We start with a minibinder of 67 residues, folded into three helices and set against UPF0319 protein BSQ33_17160 from Vibrio.

Here is the target: MNISKALSFTSMILLSGSAMASVTIDLPEAVDVLVANGGKADISSGGFFSSQRKLQLEDGLQQIVFRYEPFFQEGKDNIGVESDVTIAVFNASDAELTLQVPQYRSSREAREHISQMQWSFTNQDGQKIPVTQDKLLKDGIQFGRNYYTEVSVYNQSGKVASVPEYAPQSGLSAKTIPARSLKSSSQTKASASTAETMLHYWYEQADAKTRSRFKQFINQQ

And here is the starting design: QSFFAGGKPTEEEGEEMMRILKEIARLAPPEIARKLMQGARYFRMGLFSPEEREAFMMALALYLKSQ

Predicted complex (target, then binder):
Amino acid sequence: MNISKALSFTSMILLSGSAMASVTIDLPEAVDVLVANGGKADISSGGFFSSQRKLQLEDGLQQIVFRYEPFFQEGKDNIGVESDVTIAVFNASDAELTLQVPQYRSSREAREHISQMQWSFTNQDGQKIPVTQDKLLKDGIQFGRNYYTEVSVYNQSGKVASVPEYAPQSGLSAKTIPARSLKSSSQTKASASTAETMLHYWYEQADAKTRSRFKQFINQQ
Amino acid sequence: QSFFAGGKPTEEEGEEMMRILKEIARLAPPEIARKLMQGARYFRMGLFSPEEREAFMMALALYLKSQ
Repeated sequence: MNISKALSFTSMILLSGSAMASVTIDLPEAVDVLVANGGKADISSGGFFSSQRKLQLEDGLQQIVFRYEPFFQEGKDNIGVESDVTIAVFNASDAELTLQVPQYRSSREAREHISQMQWSFTNQDGQKIPVTQDKLLKDGIQFGRNYYTEVSVYNQSGKVASVPEYAPQSGLSAKTIPARSLKSSSQTKASASTAETMLHYWYEQADAKTRSRFKQFINQQ
Repeated sequence: QSFFAGGKPTEEEGEEMMRILKEIARLAPPEIARKLMQGARYFRMGLFSPEEREAFMMALALYLKSQ
């Protein structure tokens, strides 16, 4: 095998590997992805001055949590109009999608319509994919927001867009409410597997000190 | 300490930066406002290289001083 043939074959494999991002979603400028599949959004970009941002996902069940906040120049002010935080659940595999959001002509139009905006994921043919959606509403007294915690709680709620597999925070419930947690877990038919998934998630989300203390606790058992 | 010198911010730090930059963007020219909001998203999501983050923060400081 000569070197030039090996290099050509390797280059072709690398190009195919680059095209093997399982699912991508093109993101409009004013969209902020807060949580993807229970964790940090994996976004590729061409750099700060590029207009291109793509959310990178594996094949399968997706739960995407996002907010849309278009800005409008009105006199000397730039007025941002925030959507509610949206939870979107859908299946996608081997797909290049675009998140479509409405374009409003003014802050007044946005304020009137954004709470009920029509948005979609579209494929390369412009077809909308089926999505289950809900809103992640803030309780008004909270100091700031932690979207990972809110999504984890939402995923334990049984609401229409919940994905229990992305809610490792159930370990908190199991540890703090033993009798009730055991009953709730048995009602899901996959309670043992769900509990293990949640322990893995919490363990990986914990800082190094917390992980060390947990290992010590386990080893003393 | 210097947790932000190329590291990813906490969710709370990202949201605070978003709030600050949104307030600054409110009175900025539209193209500056867009860049400020892009910077806030990049900061929150940890998309800046260390060099980009430093350049953005310098540009922001110069902009604010010029106001």

The binder's first helix runs from the target's Asn146 and Tyr148 past Glu69 to Asn78. Its second helix crosses the target's Phe71 and Asp32, then joins the third around a target loop bearing Phe48. Both chains have a Phe48, so watch whose is whose. Every complex here is a computed model, and every outcome is a prediction rather than a measurement.

We compare each mutant with the working design, the best one so far, beginning with F48K. The binder's Phe48 sits in a loop, against the target's Phe48. Predicted affinity is lower. The mutant cannot be placed reliably, but a charged lysine is presumably a poor partner for that nonpolar patch.

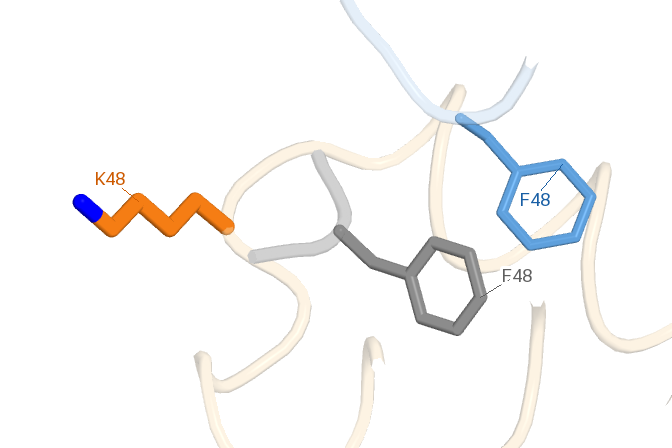
F48K is laid onto the earlier pose beside target Phe48, with the old side chain gray, the new one orange and the target blue. Dashes in these pictures mark polar contacts in a single prediction; some don't hold up in repeat predictions, and the text doesn't count them.

Next is A25T, in the first helix, where alanine's backbone hydrogen-bonds to the target's Asn78. This swap is expected to reduce affinity. We have no trustworthy pose to inspect, though branched threonine may crowd the site or suit the helix less well.

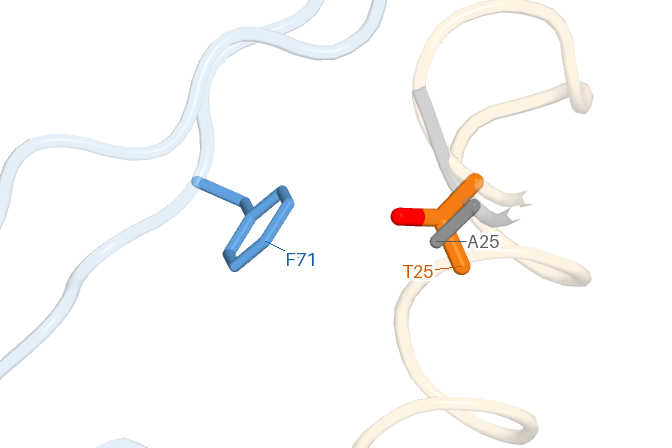
A25T is shown on the earlier pose, near target Phe71.

Now take K8E and K35F together. Lys8, in a loop, rests against the target's Lys40, while Lys35, in the second helix, only grazes the target's Phe48. Predicted affinity is higher, and both swaps enter the working design. The binder shifts, Glu8 forms a salt bridge with Lys40, and Phe35 nestles among the target's Phe48, Phe49, Met198, Tyr201 and Trp202. Pairing opposite charges and filling an aromatic pocket could each help, and we cannot divide the credit.

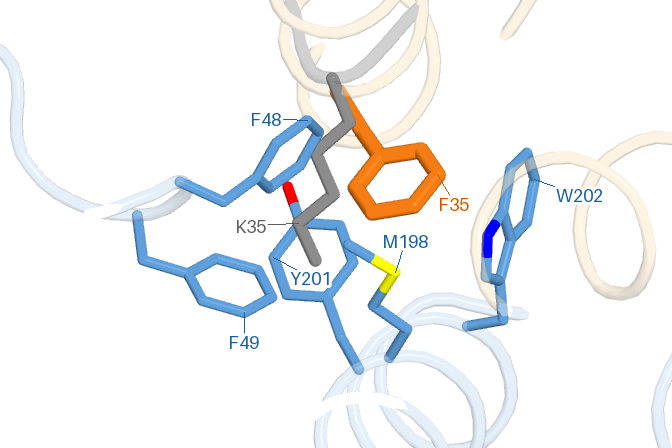
K35F appears in the new pose among target Phe48, Phe49, Met198, Tyr201 and Trp202.

Y42I changes a second-helix tyrosine that lies against the target's Phe48 and hydrogen-bonds to Ser45 and the backbone of Gly47 and Phe48. Here predicted affinity is far lower. No dependable pose emerges, but isoleucine has neither the ring nor the hydroxyl, so it probably cannot hold this stretch as tyrosine does.

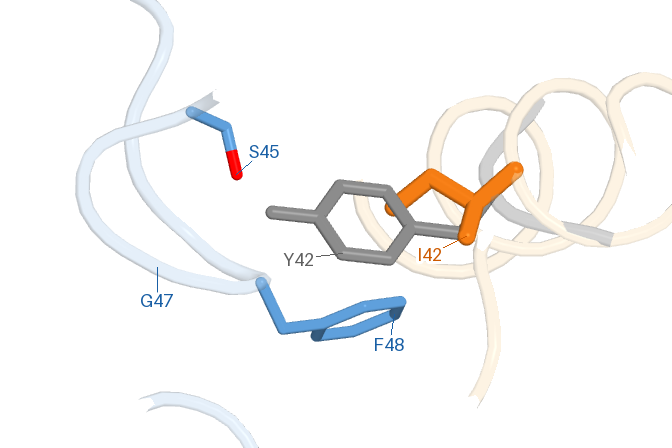
Y42I is drawn with target Ser45, Gly47 and Phe48.

With E11P we move to the start of the first helix, where Glu11 leans on the target's Asn146 and Tyr148. The swap is expected to enhance affinity, and it carries forward. Proline touches the same residues, so the contacts alone don't explain the gain. Proline often fits a helix's first turn, and its rigidity may steady this one.

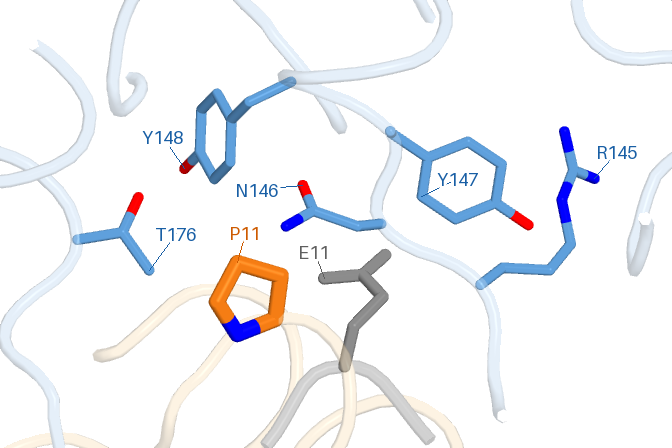
E11P is shown by target Arg145, Asn146, Tyr147, Tyr148 and Thr176.

Y63V lies in the third helix. Tyr63 has approached the target's Trp202, but holds no steady contact at this stage. Predicted affinity comes out lower. Valine finds no lasting partner either, and the binder shifts, its Arg41 gaining a salt bridge to the target's Asp32. Those contacts leave the loss unexplained, though valine may weaken the helix.

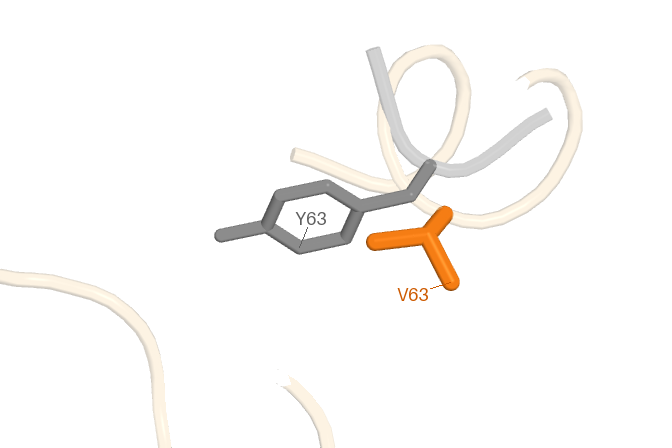
Y63V is shown in the new pose, with no target residue close enough to draw.

The next mutant combines F48L and E54D. The binder's Phe48 still meets its namesake on the target, while Glu54, in the third helix, has no regular partner there. The pair is expected to reduce affinity. Leucine keeps the contact and Asp54 brushes the target's Thr210, but the pose moves and the binder's Tyr42 loses its hydrogen bond to the target's Phe48 backbone. Together with F48K, this suggests a preference for a ring at position 48, although Asp54 may share the blame.

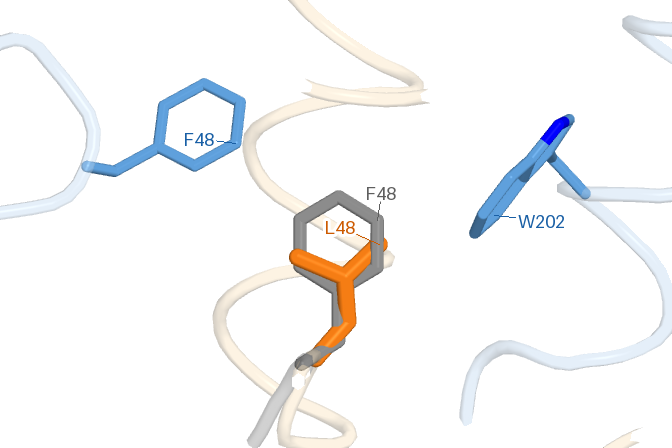
F48L appears in the new pose with target Phe48 and Trp202.

Consider F3L with E52D. Phe3, in the opening loop, makes no consistent target contact, and Glu52, in the third helix, lies against the target's Met198. This mutant's predicted affinity is lower. Leu3 stays unengaged, while Asp52 meets the target's Ser191 and Thr194 and hydrogen-bonds to the backbone of Ala195. Aspartate's shorter reach or poorer fit in helices may outweigh that new bond, but neither swap is tested alone.

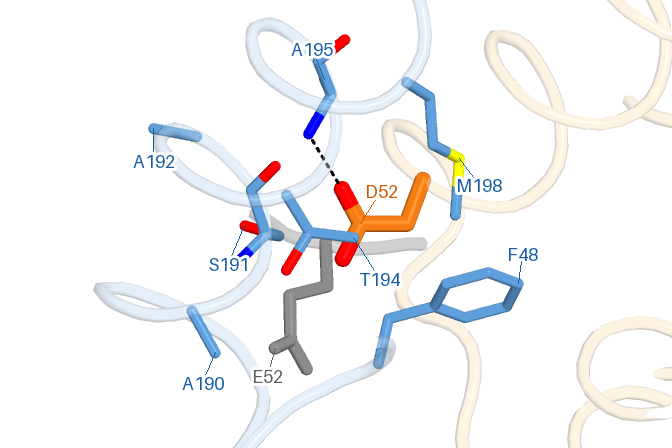
E52D is drawn with target residues including Ser191, Thr194, Ala195 and Met198.

A28S and I32M also come together. Ala28, in the loop after the first helix, hydrogen-bonds through its backbone to the target's Asn78, and Ile32, in the second helix, touches the target's Trp202. They are expected to reduce affinity sharply. The model leaves the binder's placement uncertain, so we can only guess that serine disturbs the turn, methionine fits badly by the tryptophan, or both.

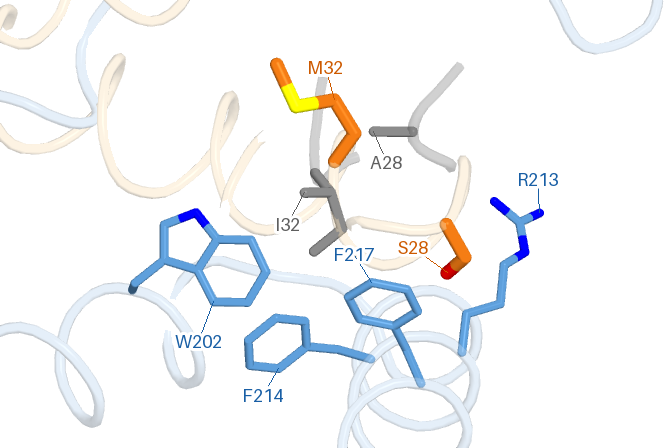
A28S and I32M are laid onto the earlier pose, with target Trp202, Arg213, Phe214 and Phe217.

R41I replaces a second-helix arginine that only skims the target's Glu29, Ala30, Asp32 and Phe71. Predicted affinity is lower with isoleucine. The binder repositions, and the new side chain just reaches the target's Val31 and Arg53. A positive charge near Glu29 and Asp32 probably helps even without close contact.

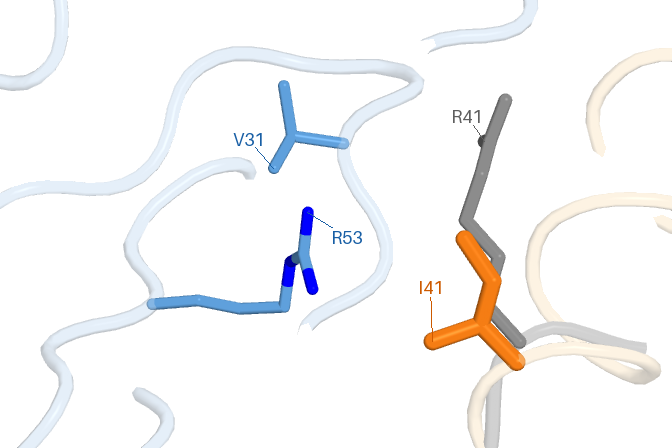
R41I is shown in the new pose near target Val31 and Arg53.

One turn away is Q38E. Gln38 rests on the target's Phe48 and hydrogen-bonds to the backbone of that residue and Ser50. The swap is expected to reduce affinity greatly. In a shifted pose, glutamate still touches Phe48, but loses those bonds and sits near the target's Glu29. The shape is almost unchanged, so the likely cause is trading a hydrogen-bond donor for a repelling charge.

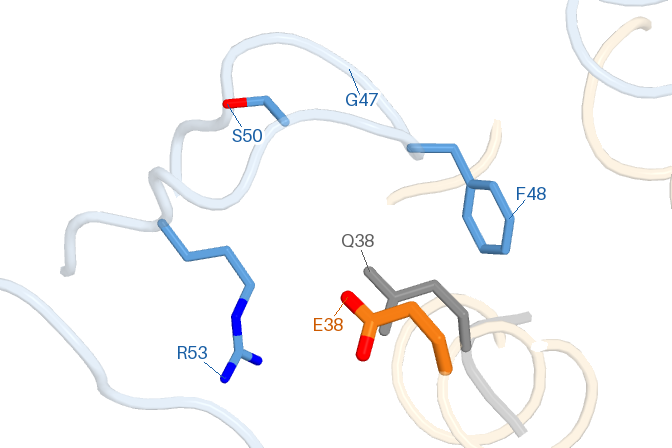
Q38E is drawn with target Gly47, Phe48, Ser50 and Arg53.

Back in the first helix, M18H changes a methionine that has only a glancing contact with the target's Asp32. Predicted affinity is far higher, and this mutant becomes the working design. His18 hydrogen-bonds to the target's Glu69, and the binder's Glu15 gains a hydrogen bond to the target's Tyr147. A polar ring plausibly suits this acidic patch better than a greasy chain. The gain comes even though the binder's Glu8 loses its salt bridge and Tyr42 its bond to the target's Gly47.

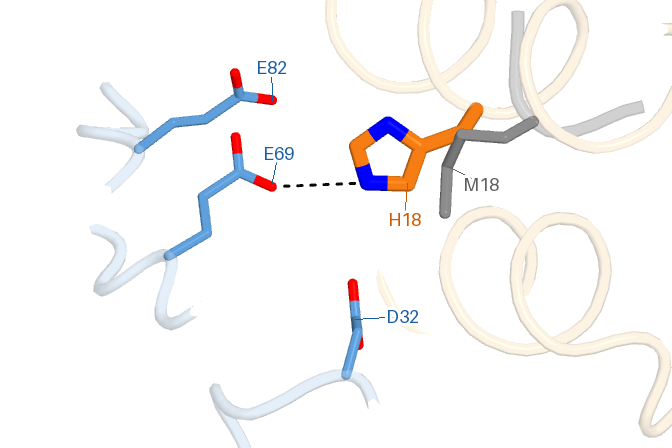
M18H appears beside target Asp32, Glu69 and Glu82.

Now we pair Y42R with L47D. Tyr42 bonds to the target's Ser45 and lies on its Phe48, while Leu47, in the following loop, rests on the target's Ile43. Predicted affinity is much lower. Arginine keeps the Phe48 contact without the Ser45 bond, and aspartate hardly reaches the target's Lys40 and Ile43. As the pose moves, the binder's Gln38 also loses its hydrogen bonds. This fits a need for tyrosine at 42, as Y42I suggests, but a charge beside Ile43 could be costly too.

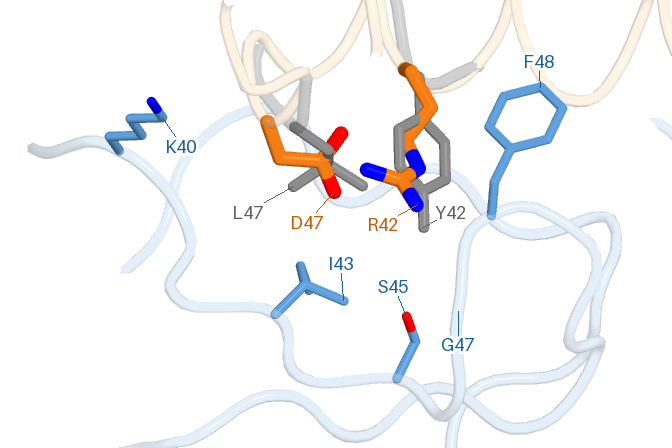
Y42R and L47D are shown in the new pose with target Lys40, Ile43, Ser45, Gly47 and Phe48.

F56G alters a third-helix residue that presses against the target's Phe48. This is expected to reduce affinity by a wide margin. Glycine gives up that contact and makes only faint ones with the target's Met198 and Trp202. Removing the ring probably leaves a cavity, and glycine may loosen the helix as well.

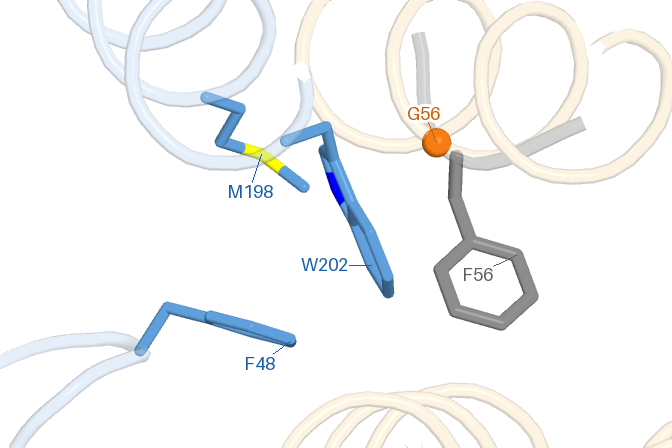
F56G is drawn with target Phe48, Met198 and Trp202.

Then we have P30Q with F56Q. Pro30 begins the second helix against the target's Gln73, and Phe56 again sits on the target's Phe48. The mutant has far lower predicted affinity, and its pose is too uncertain to read. Losing the ring at 56 would fit what we saw with glycine, though losing the proline may also matter.

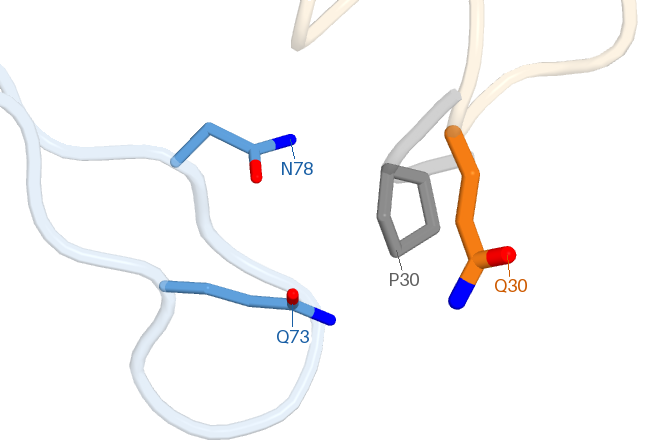
P30Q is laid onto the earlier pose near target Gln73 and Asn78.

The best design overall therefore carries K8E, E11P, M18H and K35F, and its predicted affinity is far higher than that of the start.

Here is its sequence: QSFFAGGEPTPEEGEEMHRILKEIARLAPPEIARFLMQGARYFRMGLFSPEEREAFMMALALYLKSQ

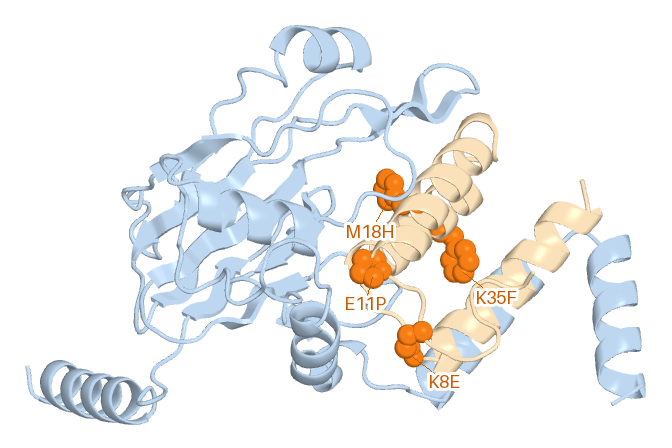
The final complex shows the target in pale blue and the binder in pale orange, with side chains that differ from the start as orange spheres.

So what does this target want? The predictions favor aromatic rings around its Phe48, supplied by the binder's Tyr42, Phe48 and Phe56. The binder's Phe35 extends that cluster toward the target's Tyr201 and Trp202, though it is never tested alone. They also favor hydrogen-bond donors along the same target stretch, with Gln38 reaching the backbone and Tyr42 reaching Ser45.

At the target's acidic surface, the predictions favor the binder's His18 facing Glu69 and its Arg41 near Glu29 and Asp32. Elsewhere on the binder, they prefer proline at 11, a small alanine at 25 and tyrosine at 63. They argue against a negative charge at 38, against changing Ala28 and Ile32 together to serine and methionine, and against giving up the rings around the target's Phe48 for small, aliphatic or charged side chains.